The surface that the binder covered on this target, a GCN5-related N-acetyltransferase from Eubacteriales, consisted of a β-strand near the N-terminus, a neighbouring helix and the loops around them. The binder was a 71-residue minibinder. All structures and binding effects described here were computed, and none was measured in a laboratory.

Target sequence: MITGYYISKDKSKLQMDMVKDLLKQTYWAADRPEETIIKSIQNSMCYGIFENNGTQVGFARIITDYATTYYLCDVIIDKKHRANGLGKALIEFVTNDVDLKNLRGLLLTKDAHGLYKQYGFEREREKFMQKPILL

Starting binder sequence: NYISIDFRYEGGDLVAFIYEKTENSSTLYLIRFPKKELSEEEKKKILEIEKEYSKMKSAEELMEYIIEKLN

This is the structural model for those sequences.
């Protein structure tokens, strides 16, 4: 069977109920309040991955000043659509984006280092500092 | 407007990657064909597609053309 997907950064294509459902599949954002999700989308670049019928099956978010640096986060592909090359396609689309390709790219990953290295990210071991959210 | 196409194997299937940039947007389209190997006839069709794709007015038109040619 022929299958088709598309990736777009047009935020008007995002389906809020699908974004919430996708984030619930993550370990870092499963309980994120709806108002927080809305605010984050309003203040970020966002990418959606869609089936040809328009159903959203993936999401990614970019925090950036459009001038120096971007932080790639909230990367999630619906569990039913994984292993179809969508992760590689998304990262290629992001890193080649004219708004981002000349900026310093940052991200955190638990287990996808091999994927991101293919697109020019390098593992950093010494300079990273974070302030955890207080429980 | 700008359209480009690249055929690759991903996960053992042929995938067409179609990039479309218009004045106000950019979109990446992916079409997966369940083809483990290409016949010589199919290779010729891909070469024809790579020669003809610039005649298409949109990614939608190109996708319809590719599906017709390779299905």
């Amino acid at each position: 069977m022929i299958t088709g997907y598309y990736i777009s950064k047009d935020k008007s294509k995002l389906q809020m109920d699908m974004v919430k459902d996708l984030l619930k599949q993550t370990y870092w954002a499963a309980d994120r309040p709806e108002e927080t999700i809305i605010k984050s989308i309003q203040n970020s670049m966002c990418y959606g991955i869609f089936e040809n019928n328009g159903t959203q099956v993936g999401f990614a978010r970019i925090i950036t000043d459009y001038a120096t640096t971007y932080y790639l986060c909230d990367v999630i592909i619906d569990k039913k659509h994984r292993a179809n090359g969508l992760g590689k396609a998304l990262i290629e689309f992001v890193t080649n984006d004219v708004d981002l390709k000349n900026l310093r790219g940052l991200l955190l990953t638990k287990d996808a280092h091999g994927l991101y290295k293919q697109y020019g990210f390098e593992r950093e071991r010494e300079k990273f500092m974070q302030k955890p959210i207080l429980l | 407007n700008y359209i480009s196409i690249d055929f690759r194997y991903e996960g053992g299937d042929l995938v067409a990657f179609i990039y479309e940039k218009t004045e106000n947007s950019s979109t990446l389209y992916l079409i997966r064909f369940p083809k483990k190997e290409l016949s010589e006839e199919e290779k010729k069709k891909i070469l024809e597609i790579e020669k003809e794709y610039s005649k298409m007015k949109s990614a939608e038109e190109l996708m319809e053309y590719i599906i017709e040619k390779l299905n």

In the starting model, the binder's third strand paired with the target's strand. Binder residues L28, L30 and R32 made backbone hydrogen bonds to target residues I7, Y5 and T3, respectively. Side chains along a strand point in alternating directions, so binder L28 and L30 reached toward the target's helix, at F93 and A89, while binder T27 and Y29 lay against target Y6. Farther out, binder Y19 touched target F93, binder F33 touched target I2, and binder R8 and E10 formed salt bridges with target E92 and K88. Each round made substitutions in the best binder so far, called the template, and was judged against it.

Round 1 combined L28H, Y29A and R32T, and the variant was predicted to bind far worse. It could not be placed reliably on the target, so only the old contacts offered clues. Binder L28 had nestled against the nonpolar target residues I7 and F93, a poor setting for a more polar histidine. Alanine removed the ring that had met target Y6, and threonine was much shorter than the arginine that had reached the backbone of target N84. Any of these could have contributed, and the starting design remained the template.

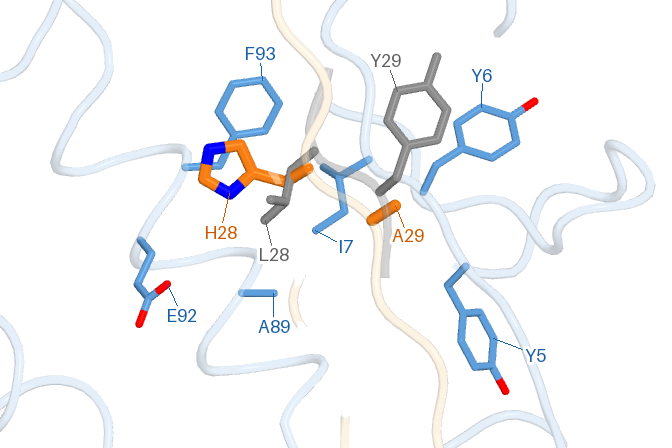
L28H and Y29A near target Y6, I7 and F93, with old side chains in gray, new ones in orange and target residues in blue. Here and below, any dashes link polar atoms that lie close in one sampled model; the discussion ignores those that don't recur across predictions.

In round 2, L30I was favored by the calculation and entered the template. Isoleucine kept the backbone bond to target Y5 and the packing against target I7, but lost contact with target A89. Binder E10 also lost its salt bridge, and binder R32 its packing against target N84. These losses did not explain the gain. One possibility was that isoleucine, which branches at the β-carbon and suits extended backbones, steadied the pairing strand.

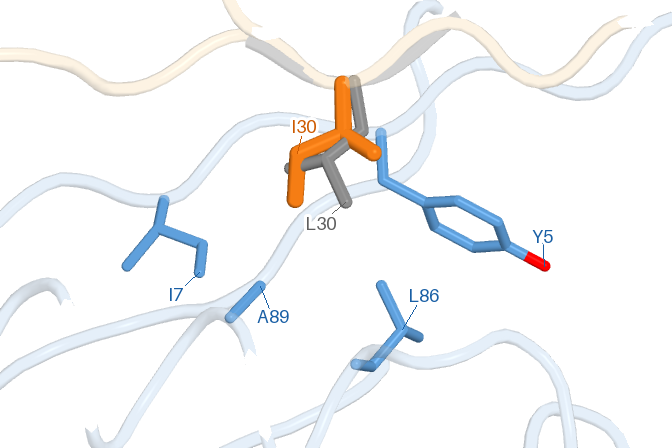
L30I among target Y5, I7, L86 and A89.

Round 3 introduced F17Y, S26I and T27V, which together were expected to hurt binding severely. No dependable binding arrangement emerged. In the template, binder F17 had only grazed target A89, binder S26 had lain loosely beside target I7 through K9 and F93, and binder T27 had rested on target Y6. The substitutions added a hydroxyl near the target's helix and stripped hydroxyls from the pairing strand, but their effects could not be separated. None was kept.

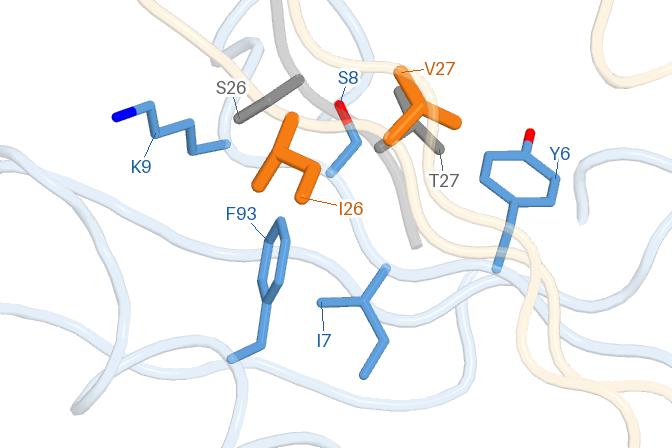
S26I and T27V, with the variant laid onto the earlier design's pose, beside target Y6, I7, S8, K9 and F93.

S25D, in round 4, left predicted binding essentially unchanged. The binder's serine had made no lasting contact, whereas aspartate formed a salt bridge with target K13 and hydrogen bonds to target S8 and the backbone of target D10. It also pressed close to D10, another negative charge. That repulsion, and the cost of taking water away from a carboxylate, may have offset the new bonds. The template kept its serine.

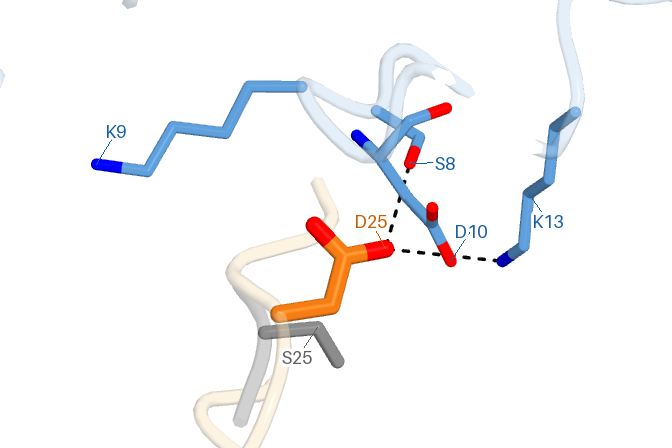
S25D beside target S8, K9, D10 and K13.

Round 5 brought together Y29L, I31L and M56F, and the result was far inferior by the score. Binder L29 still leaned on target Y6, binder position 31 only skimmed the target's strand before and after, and binder position 56 stayed out of contact. Binder M63 even gained a contact with target N52. The interface gave no clear reason for so large a drop, and the variant was discarded.

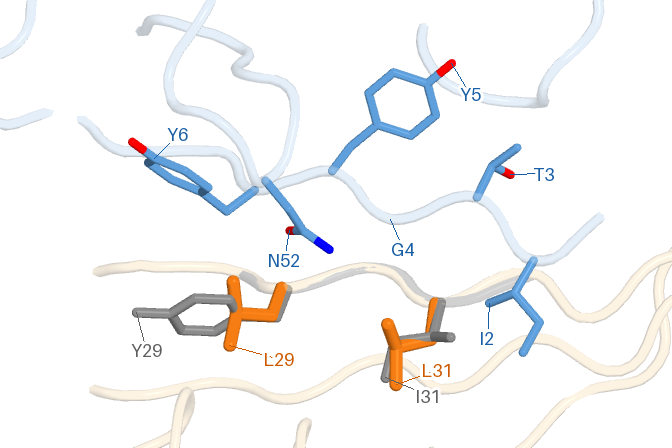
Y29L and I31L along target I2 through Y6 and near N52.

With R8Y alone, round 6 gave a design predicted to bind much worse, and it too was dropped. Binder R8, on the first strand, had formed a salt bridge with E92 on the target's helix. An uncharged tyrosine could not replace that attraction. This was a plausible cause, although the variant's placement was too uncertain to examine.

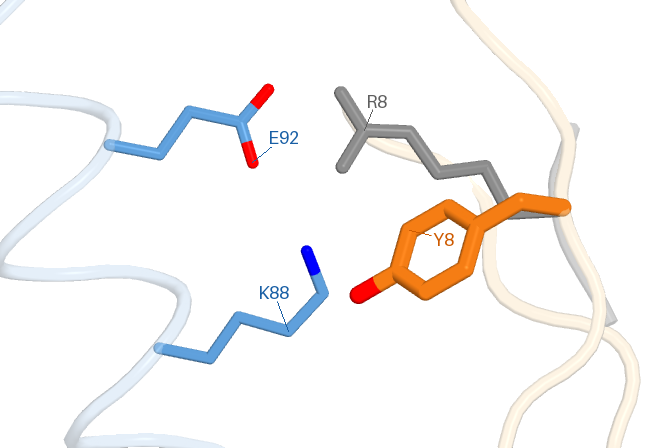
R8Y near target K88 and E92.

Round 7 tested S25D, Y29R and L62V, a set that was predicted to improve binding and was carried forward whole. Binder D25 made the contacts seen in round 4 and added a hydrogen bond to the backbone of target K9. Binder R29 preserved the packing on target Y6, while its long polar side chain also hydrogen-bonded to target N52. Position 62, in the binder's second helix, had no steady target contact with either side chain.

The strand pairing also lengthened: binder S26 now lay against target K9 and bonded to it backbone to backbone, and binder T27 shifted from target Y6 to S8. Since S25D alone had been neutral, the gain presumably needed at least one of its companions, but this round could not divide the credit.

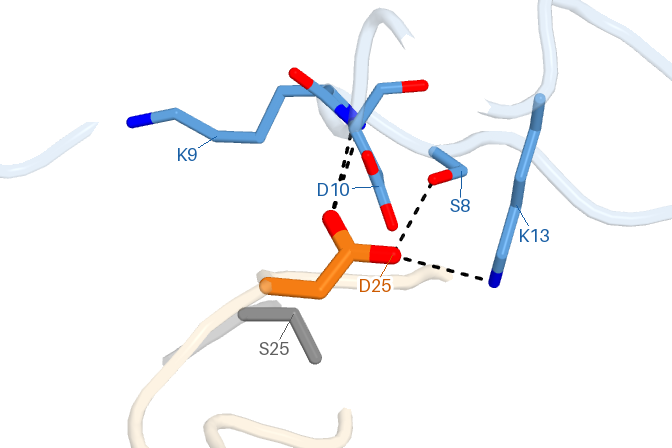
S25D with target S8, K9, D10 and K13.

The substitution in round 8 was I30F, and the calculation disfavored it. In the current template, binder I30 touched both I7 and A89 of the target. Phenylalanine retained these contacts and the backbone bond, and spread onto target Y5 and L86 as well. Touching more of the target was therefore no guarantee of a better prediction. The ring may have crowded the space between the target's strand and helix, and like leucine it lacked a β-branch. Isoleucine stayed.

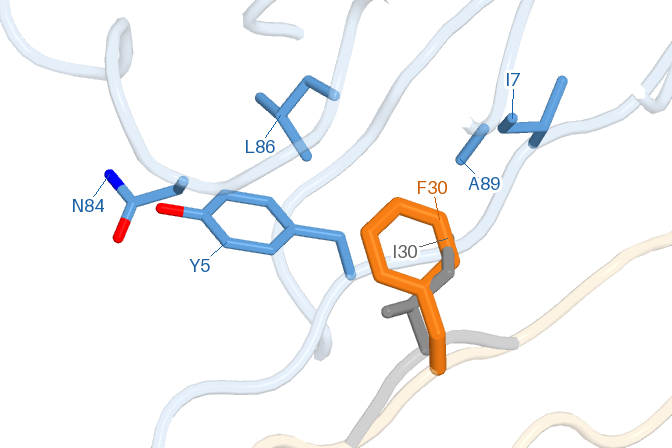
I30F amid target Y5, I7, N84, L86 and A89.

R32I followed in round 9 and was predicted to impair binding sharply. Isoleucine kept the backbone bond to target T3 and settled against target Y5, but could not reproduce arginine's hydrogen bond to the backbone of target N84. At the strand's other end, binder D25 lost its hold on target K9 and D10. A restored salt bridge from binder E10 to target K88 and a contact between binder F17 and target A89 did not compensate, so arginine was retained.

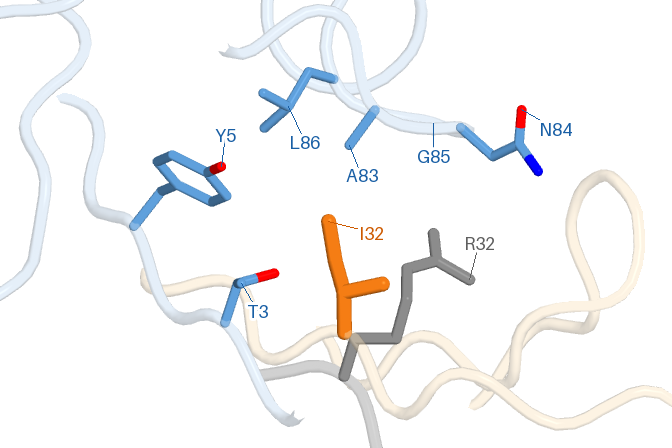
R32I near target T3, Y5 and A83 through L86.

Round 10 placed a polar residue at the same position, R32Q, and this was also strongly disfavored by the calculation. The bond to target T3 survived, but the one to target N84 was again missing. Binder R29 let go of target N52, and binder I30 of target A89. Glutamine can donate hydrogen bonds, so its rejection suggested that arginine's length or charge mattered in engaging the loop ahead of the target's helix.

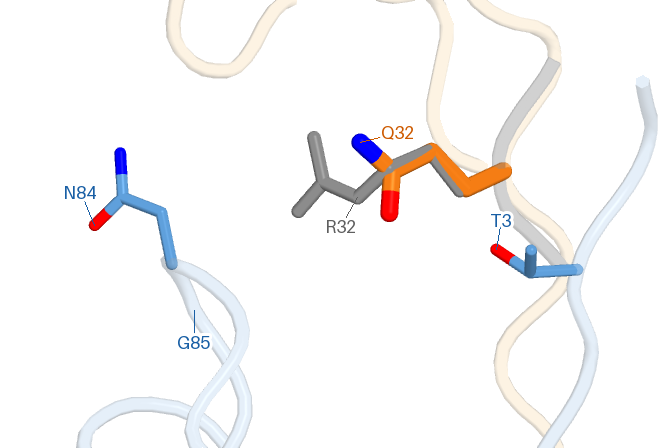
R32Q beside target T3, N84 and G85.

In round 11, F33R was expected to hurt and was not adopted. Both side chains lay against target I2, but a flexible, charged arginine was probably a poorer cover for that hydrocarbon than a flat ring. Binder S26 also lost its packing on target K9, and binder R29 its bond to target N52.

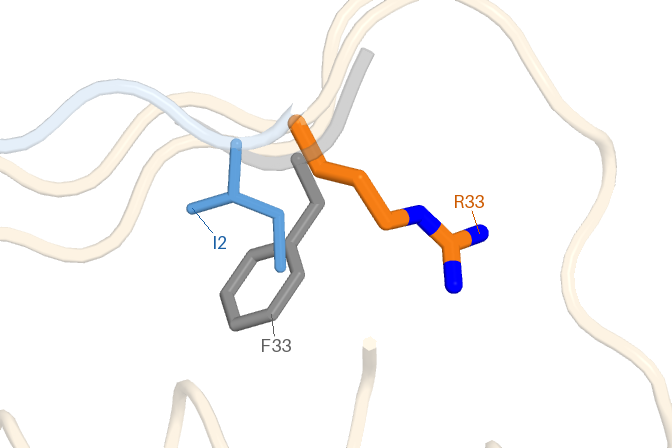
F33R next to target I2.

Round 12 applied R8Y to the updated template, and the variant was again far inferior by the score. This time its contacts could be read. The salt bridge to target E92 was gone, and the tyrosine merely brushed target K88. Binder F17 gained packing on target A89 and E92, and binder L28 on target A89, yet this apparently could not substitute for the charge pair. Binder R8 remained.

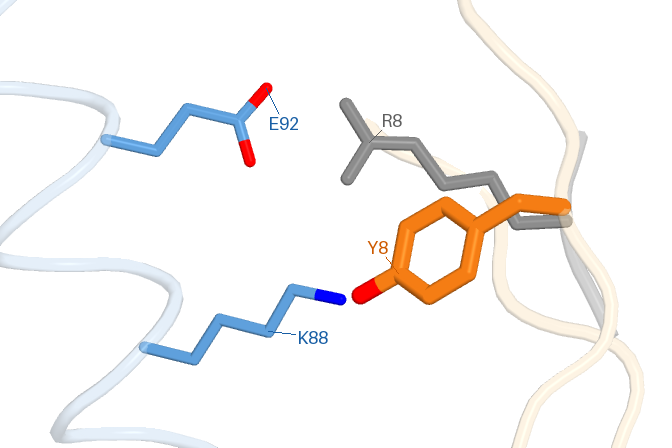
R8Y with target K88 and E92.

S26E, tested in round 13, was predicted to bind better, and the variant became the template. Glutamate preserved the backbone bond and packing with target K9, then added a salt bridge to that lysine and a contact with target F93. It probably suited the site because its methylene groups could rest against the ring while its carboxylate met the positive charge. The nearby negative charge of target D97 did not cancel the benefit.

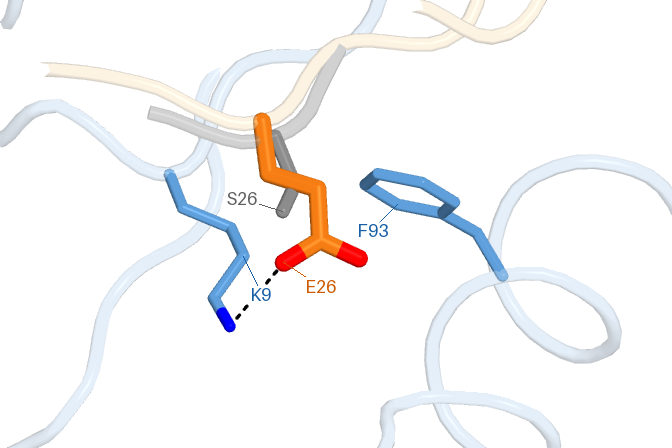
S26E beside target K9 and F93.

Round 14 combined E26K, R32K and F33L, which were predicted to impair binding greatly and were all set aside. Binder K26 still touched target F93 but lost every interaction with target K9, as might be expected between like charges. Binder K32 reached the backbone of target N84, but the pairing with target T3 was lost. Binder L33 stayed on target I2, joined by binder I67, while binder Y19 and I30 came away from the target's helix. The strand pairing had frayed at both ends, though no single substitution could be blamed.

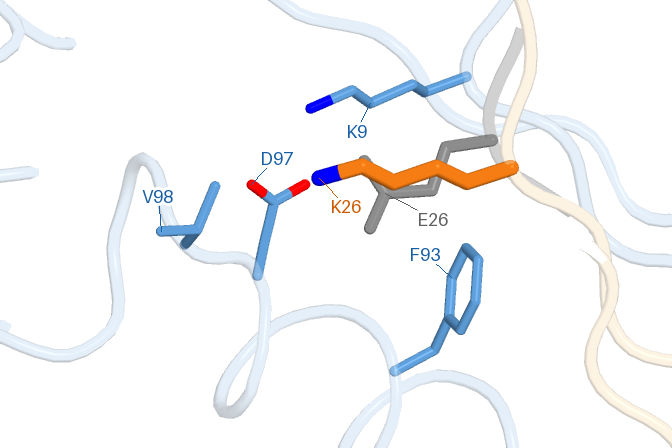
E26K near target K9, F93, D97 and V98.

In round 15, R29Y restored the original tyrosine and was predicted to bind worse. The ring packed on target Y6 but made no hydrogen bond to target N52. Binder T27 slid back from target S8 to Y6, and binder E26 and I30 lost their contacts with the target's helix. This isolated change supported a contribution from Y29R in round 7, and arginine was kept.

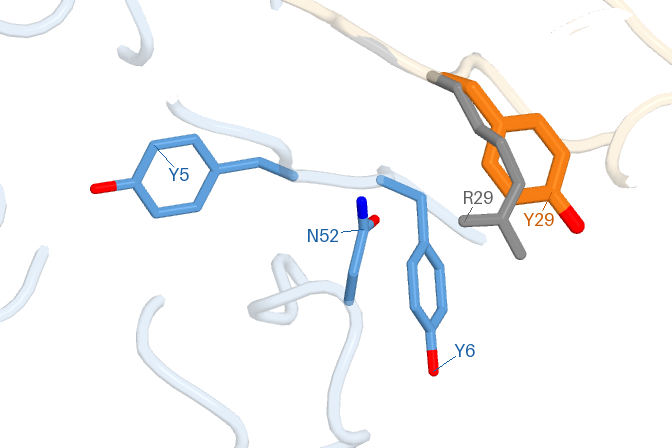
R29Y beside target Y5, Y6 and N52.

For round 16 the substitution was D25G, which was expected to hurt considerably. Glycine gave up all of aspartate's contacts with target S8, K9, D10 and K13, and neighbouring binder E26 lost its backbone bond to target K9. This did not contradict round 4, which had compared aspartate with serine in a different template. Aspartate may have come to anchor the longer pairing, and glycine's flexibility may also have loosened the strand. The template was left unchanged.

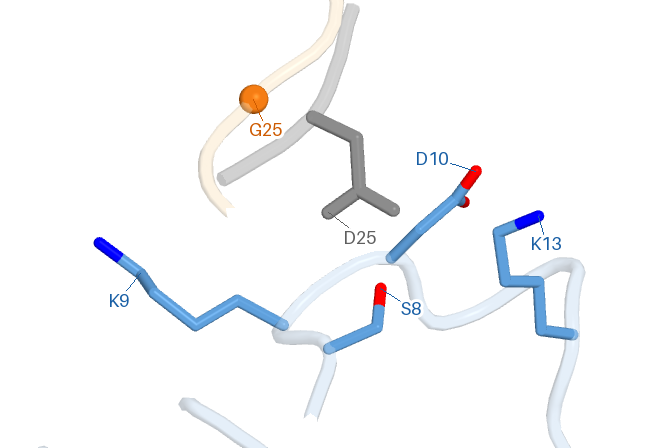
D25G near target S8, K9, D10 and K13.

The best design overall came from round 13 and carried S25D, S26E, Y29R, L30I and L62V. It was predicted to bind far better than the starting design, and its interface was modelled with confidence.

Final binder sequence: NYISIDFRYEGGDLVAFIYEKTENDETLRIIRFPKKELSEEEKKKILEIEKEYSKMKSAEEVMEYIIEKLN

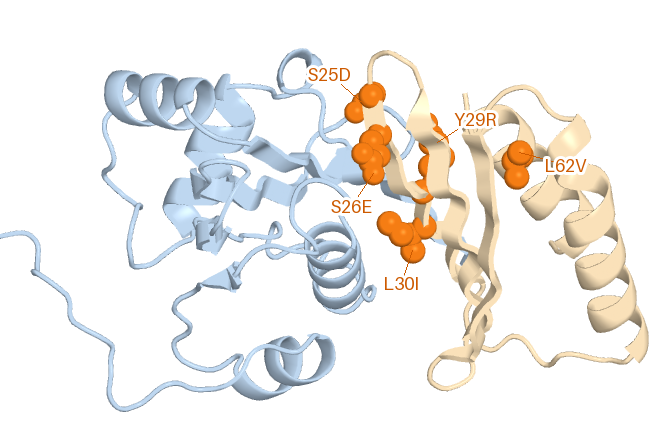
The whole final complex, with the target in pale blue, the binder in pale orange and the side chains that differ from the start as orange spheres.

Taken together, the predictions favored a binder strand paired with the target from T3 to K9, with a nonpolar middle and charged residues toward both ends. At one end they favored aspartate at binder position 25, facing target S8 and K13, and glutamate at 26, facing target K9. In the middle, isoleucine at binder position 30 was preferred against target I7 and A89. Binder L28 and Y19 covered target F93, although neither was tested alone. Arginine was favored at binder positions 29, 32 and 8, where it reached target N52, the backbone of N84 and E92, respectively, and phenylalanine at 33 was preferred over arginine against target I2.

The calculations argued against glycine at binder position 25, a bulky ring at 30, and trading any of those three arginines for the uncharged residues tried. Lysine at 26 was also suspect, though it was seen only in combination. Extra nonpolar contact was not favored where it crowded the strand or came at the cost of a well-placed salt bridge or hydrogen bond.